# Side chains at the edge of a sheet: a minibinder against an SGNH domain

The edge of a β-sheet poses a double chemical problem: its backbone needs hydrogen-bond partners, while the nonpolar side chains around it need shelter from water. On the SGNH domain-containing protein of Acinetobacter seifertii, such an edge lay between helices that mixed hydrophobic, polar and charged residues.

The target sequence was: MNSPCIQANILALDNIKKLKPNYVIIAQQNDHDKTDWNSIINTLNSYGVEKIIIVGAVPQWHPSLPKVKIKDANFYTQSKINDNGLDLKIIEDDAKAEQFVKKLNTPNVKYISLIKQMCDFNENKYFCETNNGDDLLQLDYGHLSKKGSIYVVDKYIKPFI

The starting binder, 84 residues long, was: DVTVDVLVDDDDVRLWVVKDPNGKVRSLQALFRDPEGKPVLFIAFANNSDSPFGFDDDDDDDDDDGEGSSLFFFAMALIRNDDD

Structure prediction before any mutation:
């Protein structure tokens, strides 16, 4: 008997096969570098999907974004902060996943690296967006707030749709 | 066995969650249309390393993904086609 997670993913595949969407947008919380995107892409292409968009991970913060922001006395006045609280492993994993997907040379697939969109790399450090005005983009170590979701989707995902 | 709970269902949008036998949300999926009317399926893959689509199975539990969850807000943001 398949685990609940496997059953959920089988249902998603069955829905693609039955509903025949023009394109599929795939998100997941983490482990993009451990996901067999080649197998997923081949399966979706065999169902006739015309475009596949893979959404990469968001930045992650240790212990959490709100706690990182509070420790800096000037944190409310800055929309980006240095990488002192950033999880560098998720950034490396995102880069690996993006390169893997690009190396497949599949013209109907787009990997959207939210980390590359949200973060700048300067002087060997990452500086990632944390706010839209007064609104924090993330509630905890990584989950987007309601306003963070609107911001990220409107600015970084919808241009590719 | 998993169950499906439909959270949004109108003429152009259907959004649902897939729950395990304990009622825990394991995936969120949505069918909608882009501004040109093309059908789009959004899938938030389940957190399970055994899945062909999955992440590593760990203890991140996934206690969100209902109507108030980060994934729900993300999906709703995708679904919007205009400036409403």
């Amino acid at each position: 008997m398949n685990s609940p997670c496997i059953q959920a993913n089988i249902l998603a595949l069955d829905n693609i096969k039955k509903l025949k969407p023009n394109y599929v947008i795939i998100a997941q919380q983490n482990d993009h570098d451990k996901t067999d995107w080649n197998s997923i892409i081949n399966t979706l292409n065999s169902y006739g999907v015309e475009k596949i968009i893979i959404v990469g991970a968001v930045p992650q913060w240790h212990p959490s974004l709100p706690k990182v922001k509070i420790k800096d006395a000037n944190f409310y006045t800055q929309s980006k902060i240095n990488d002192n609280g950033l999880d560098l492993k998720i950034i490396e994993d995102d880069a690996k996943a993006e390169q893997f997907v690009k190396k497949l040379n599949t013209p109907n697939v787009k990997y959207i690296s939210l980390i590359k969109q949200m973060c700048d790399f300067n002087e060997n450090k990452y500086f990632c967006e944390t706010n839209n005005g007064d609104d924090l983009l993330q509630l905890d170590y990584g989950h987007l707030s309601k306003k963070g979701s609107i911001y990220v989707v409107d600015k970084y995902i919808k241009p590719f749709i | 066995d998993v169950t499906v709970d439909v959270l949004v269902d109108d003429d152009d949008v259907r959004l649902w969650v897939v729950k395990d036998p304990n009622g825990k949300v394991r995936s969120l999926q949505a069918l909608f249309r882009d501004p040109e009317g093309k059908p789009v399926l959004f899938i938030a893959f389940a957190n399970n390393s055994d899945s062909p689509f999955g992440f590593d199975d760990d203890d991140d539990d996934d206690d969100d993904d209902g109507e108030g969850s980060s994934l729900f807000f993300f999906a709703m943001a995708l679904i919007r086609n205009d400036d409403d």

Every structure and every change in binding described here was computed, not measured.

The binder's fourth strand paired with the target strand running from Tyr23 to Ala27. Other strands and loops met the target's N-terminal helix, and the binder's second helix rested near target Val153. Each mutant was compared with the template, meaning the best design up to that point, and its substitutions were carried forward only if it became the new template.

## The flanking helices

Binder Trp16 to His likely made a looser binder than the template. Both the large indole and the smaller imidazole, projecting from the second strand, only grazed target Asn15. The contacts therefore did not explain the loss, although tryptophan may have helped support the binder's own fold.

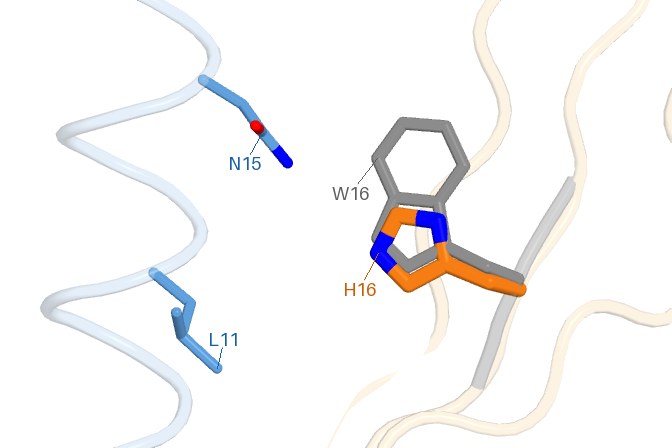
Binder Trp16 to His near target Leu11 and Asn15, with the old side chain gray, the new one orange and target residues blue. Dashes in these pictures mark polar contacts in a single prediction; the text goes by what most predictions agree on, which may be fewer bonds.

Predicted affinity for the Ser70 to His mutant stayed about the same. In the binder's second helix, serine had touched target His143 and hydrogen-bonded to the backbone of target Leu144. Histidine kept the His143 contact without the hydrogen bond, suggesting that this bond was dispensable or readily compensated.

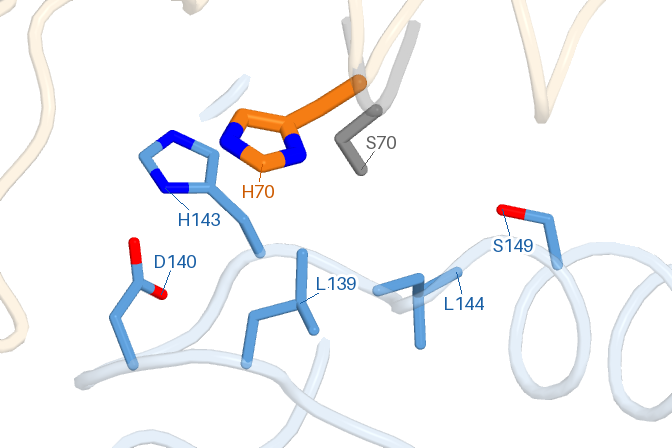
Binder Ser70 to His, with target His143, Leu144 and Ser149.

The expected effect of binder Asn48 to Gln together with Phe73 to Asp was beneficial. Loop residue 48 still lay against target Cys5, and helix residue 73 against target Lys146. A polar side chain may have suited the lysine's surroundings better than a phenyl ring, but no salt bridge appeared, and neither substitution could be credited alone. This mutant became the template.

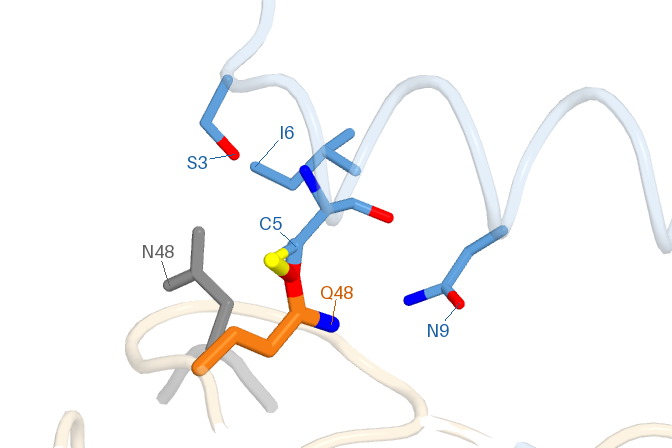
Binder Asn48 to Gln, with target Cys5, Ile6 and Asn9.

## The start of the paired strand and the loop beyond

On this prediction, binder Trp16 to Ala with Pro39 to Arg made binding no different. Alanine had no lasting contact with the target. On the fourth strand, arginine gave up proline's packing against target Pro21 and Asn22, kept the backbone pairing and hydrogen-bonded to the backbone of target Leu19 and Lys20. Binder Lys38 also gained a salt bridge to target Glu50, while binder Asp34 lost its hydrogen bond to target Tyr23. A neutral pair like this could have concealed opposing effects.

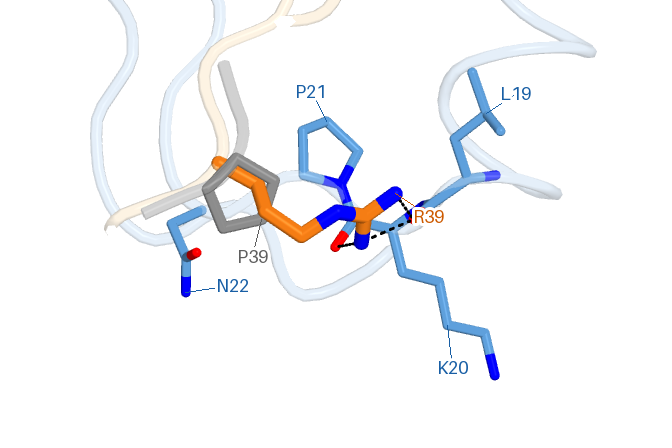
Binder Pro39 to Arg, with target Leu19, Lys20, Pro21 and Asn22.

Pro52 to Phe probably left the binder holding the target just as tightly. This loop proline had skimmed target Asn9, Thr35, Asp36 and Ile40, whereas phenylalanine settled against target Leu13. A ring and a leucine are chemically compatible, but the new contact brought no evident advantage.

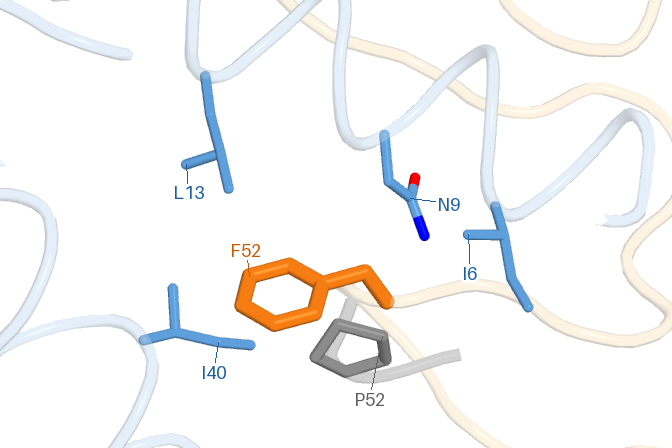
Binder Pro52 to Phe, with target Asn9, Leu13 and Ile40.

Phe55 to Leu likely made the binder neither tighter nor looser. The ring had only brushed target Gln29, and leucine found no consistent partner, so there was apparently little to lose. Earlier in the loop, binder Phe45 gained contact with target Ile40, and binder Ala46 with target Cys5 and Asn9.

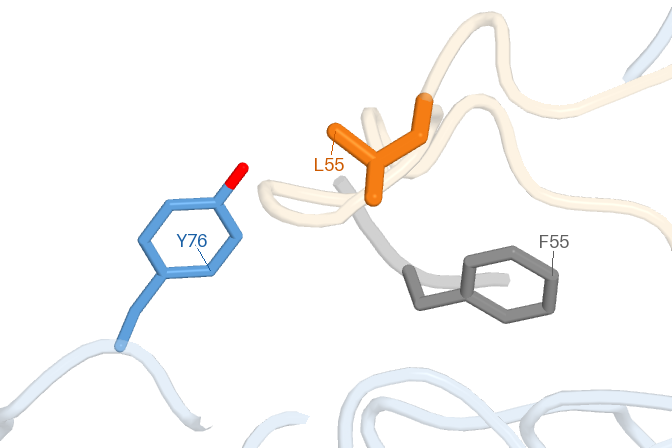
Binder Phe55 to Leu, with target Tyr76 and the old binder superimposed on the new pose.

With binder Asn22 to Lys and Ser51 to Gly, predicted affinity held roughly level. Neither side chain at binder position 22 engaged the target. Ser51 had lightly touched target Asn9, while glycine made backbone hydrogen bonds to target Tyr141 and His143. Glycine's flexibility may have allowed a different arrangement that was no more favorable.

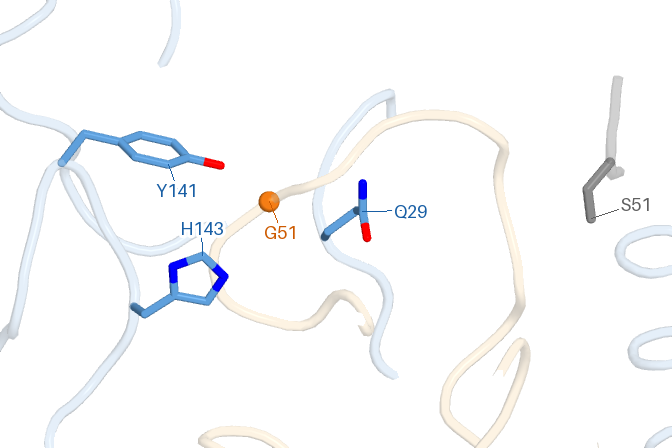
Binder Ser51 to Gly, with target Gln29, Tyr141 and His143 and the old binder overlaid on the new pose.

No effect on affinity was expected from binder Leu41 to Val with Gln48 to Phe. Valine preserved leucine's contacts with target Ile16 and Pro21 and its backbone pairing with target Tyr23 and Ile25, so a shorter aliphatic group seemed adequate. In the loop, residue 48 exchanged target Cys5 for Asn9.

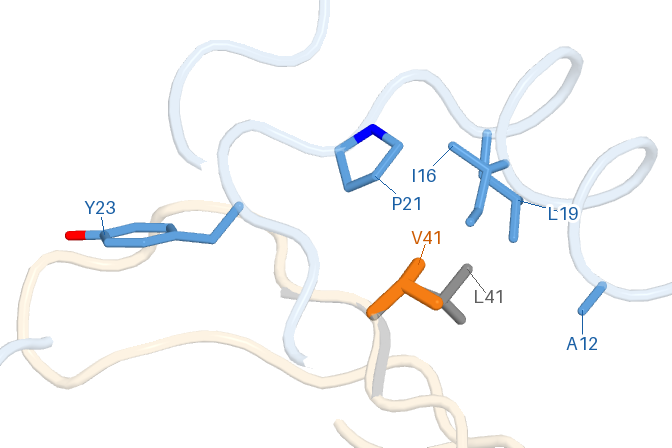
Binder Leu41 to Val, with target Ile16, Pro21 and Tyr23.

As modelled, binder Phe53 to Leu with Asp56 to Ser left binding essentially unchanged. Phe53 had rested on target Asn9, Leu13 and Ile40, and Asp56 had just reached target Asp31. Neither replacement held a steady contact, which suggested that this stretch of loop contributed less than its packing implied.

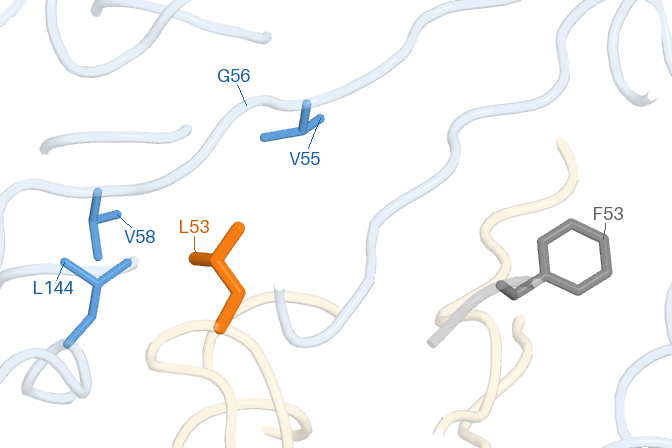
Binder Phe53 to Leu, with target Val55, Val58 and Leu144 and the old binder superimposed on the new pose.

## Where the paired strand met the second helix

Val40 to Ile with Leu78 to Trp probably left the binder holding the target far less tightly. Binder residue 40 kept its contacts with target Tyr23 and Ile25. Where Leu78 had met target Val153, tryptophan also reached target Ile25, Ile157, Lys158 and Ile161. However, binder Ala77 and Arg80 lost their backbone hydrogen bonds to target Lys158, and Arg80 lost its salt bridge to target Asp154. The bulky indole may have displaced the end of the helix, though the isoleucine could have contributed too.

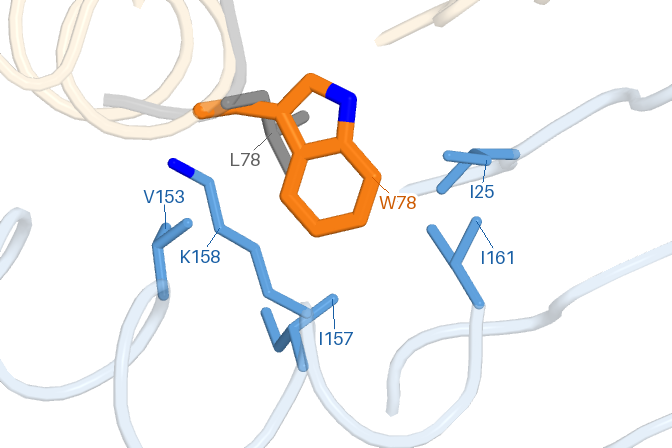
Binder Leu78 to Trp, with target Ile25, Val153, Ile157, Lys158 and Ile161.

Phe42 to Thr likely made a much looser binder. From the binder's fourth strand, phenylalanine had covered target Ile25 and Ala27, whereas threonine scarcely reached Ile25. The short, partly polar side chain presumably left this nonpolar face of the sheet poorly buried.

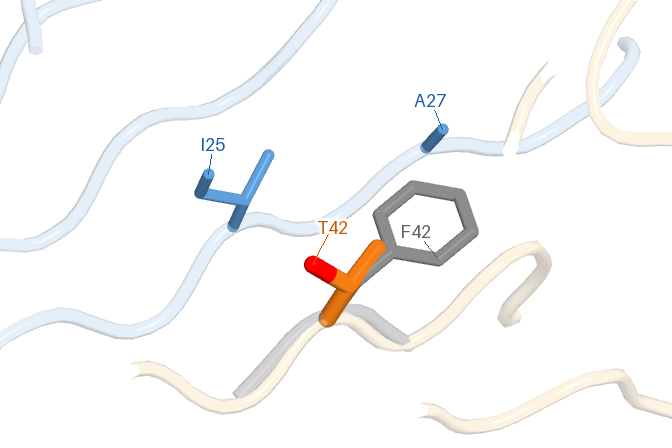
Binder Phe42 to Thr, with target Ile25 and Ala27.

Predicted affinity for binder Phe42 to Gln also fell sharply. Glutamine was long enough to lie against target Ile25, but it missed Ala27 and placed an amide in hydrophobic surroundings. Together, the two mutants suggested that this position needed a broad nonpolar surface as well as reach.

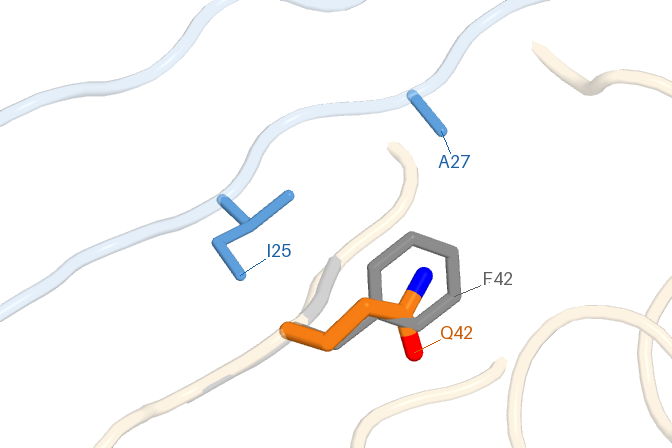
Binder Phe42 to Gln, with target Ile25 and Ala27.

For binder Gln48 to Gly with Asp73 to Asn, no effect on affinity was expected. Glycine lost the contact with target Cys5 and only grazed target Asn30, although binder Ala46 picked up Cys5. Asparagine stayed against target Lys146. Neither the glutamine side chain nor the negative charge at position 73 appeared essential.

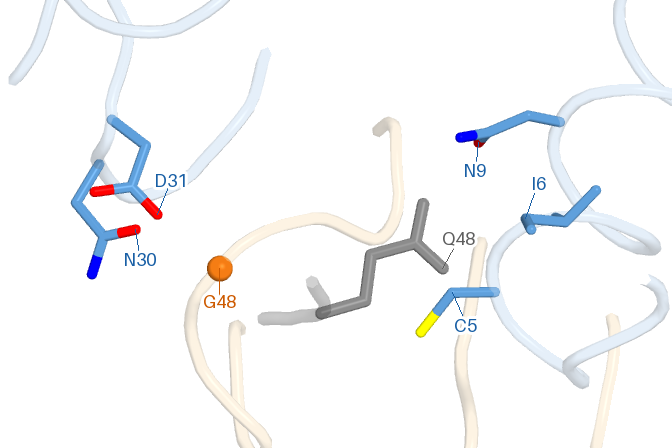
Binder Gln48 to Gly, with target Cys5, Asn9 and Asn30.

On this prediction, binder Ala77 to Tyr made binding weaker. Alanine had fitted against target Ile150 and Val153, with its backbone hydrogen-bonded to target Lys158. Tyrosine retained only the Ile150 contact, perhaps because the closely apposed helices left room for little more than a methyl group.

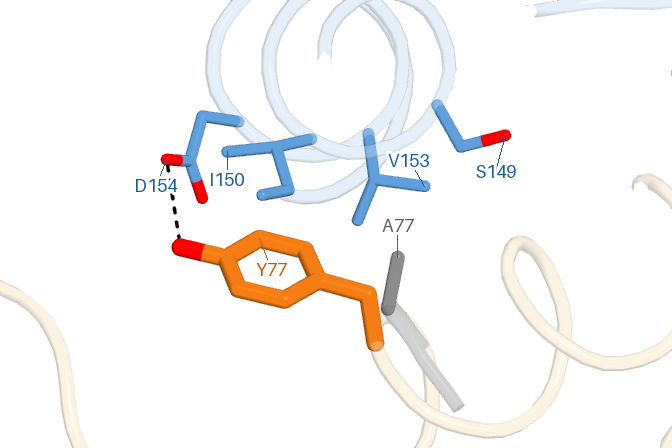
Binder Ala77 to Tyr, with target Ile150, Val153 and Asp154.

Phe55 to Met with Leu78 to Glu probably left the binder much less tightly bound. Methionine found target Thr35, in place of the ring's faint contact with target Gln29. Glutamate remained against target Val153, but binder Phe74 lost target Leu144, and binder Ala77 lost its bond to target Lys158. Burying a carboxylate among nonpolar residues is costly, and position 55 had already tolerated leucine, so Glu78 was the likelier cause, though it was not tested alone.

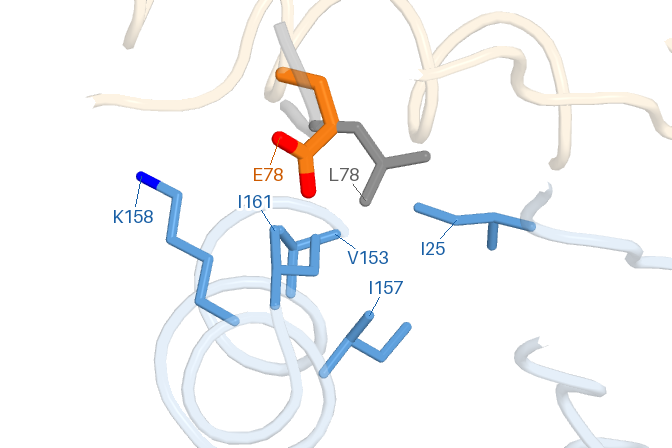
Binder Leu78 to Glu, with target Ile25, Val153 and Ile157.

## The two ends of the target strand

Binder Pro39 to Arg, this time alone, likely made a tighter binder than the template. Proline's packing again gave way to hydrogen bonds with the backbone of target Leu19 and Lys20. The strand pairing survived, the new residue added a backbone hydrogen bond to target Asn22, and binder Lys38 again bridged to target Glu50.

Carbonyls at the end of a helix often lack partners, and arginine offers donors that proline cannot, which plausibly outweighed the lost bond between binder Asp34 and target Tyr23. The comparison also implied that Trp16 to Ala had masked this benefit earlier. This mutant became the template.

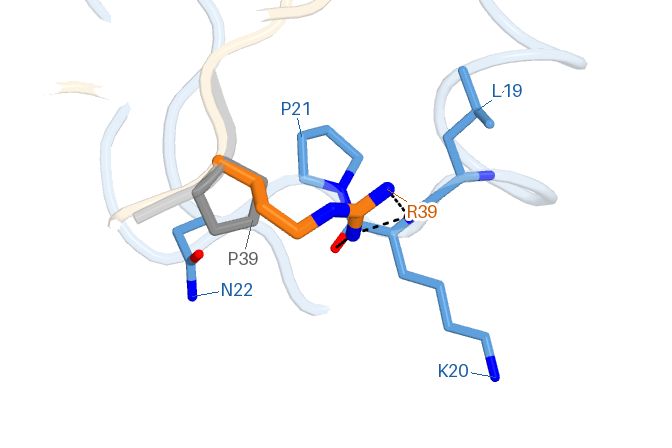
Binder Pro39 to Arg, with target Leu19, Lys20, Pro21 and Asn22.

Predicted affinity for binder Asp1 to Asn with Leu71 to Tyr stayed about the same. The terminal residue remained in glancing contact with target Gln7. Leucine had made no steady contact, while tyrosine reached target Ala27 and Gln28 and hydrogen-bonded to the backbone of target Gln29. These gains may have been offset as binder Ser70 lost its bond to target Leu144 and binder Phe74 lost contact with target Ser149.

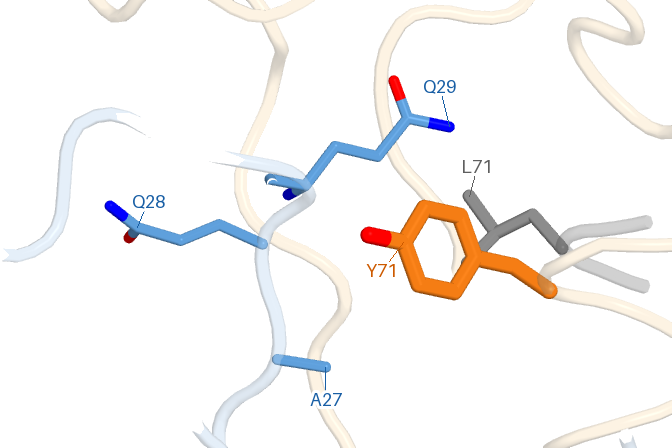
Binder Leu71 to Tyr, with target Ala27, Gln28 and Gln29.

## The whole interface

The best design carried Pro39 to Arg, Asn48 to Gln and Phe73 to Asp. It was predicted to bind better than the starting binder, and its interface was modelled with confidence.

Its sequence was: DVTVDVLVDDDDVRLWVVKDPNGKVRSLQALFRDPEGKRVLFIAFANQSDSPFGFDDDDDDDDDDGEGSSLFDFAMALIRNDDD

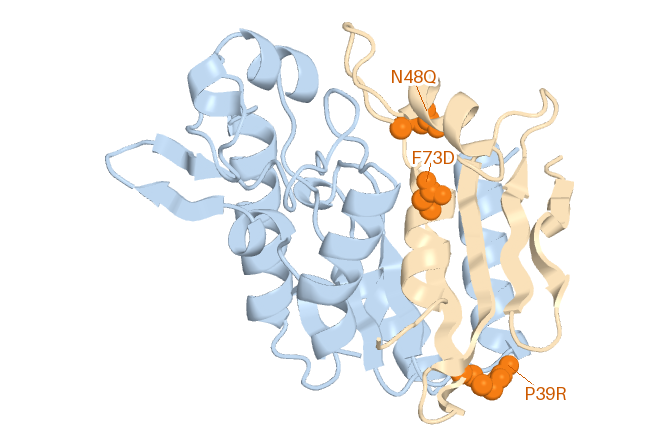
The final complex, with the target pale blue, the binder pale orange and the side chains that differ from the start as orange spheres.

The predictions favored a binder strand paired with target Asn22 through Ala27, carrying a large hydrophobic residue, Phe42, over target Ile25 and Ala27 and an aliphatic one at binder position 41. At the start of that strand, they preferred arginine at position 39, within reach of the target backbone at Leu19 and Lys20. On the binder's second helix, they favored a small Ala77 and a moderately sized, nonpolar Leu78 against target Val153, alongside Phe74, which was never varied. A polar residue at binder position 73 appeared suitable, although the evidence there and at position 78 came only from paired substitutions.

The predictions argued against polar replacements for binder Phe42, bulk at position 77, shrinking Trp16 and, probably, bulk or charge at position 78. The binder loop from 51 to 56 tolerated several substitutions without rewarding them. Overall, the modelled target preferred a snug hydrophobic center bordered by well-placed hydrogen bonds over additional contact alone.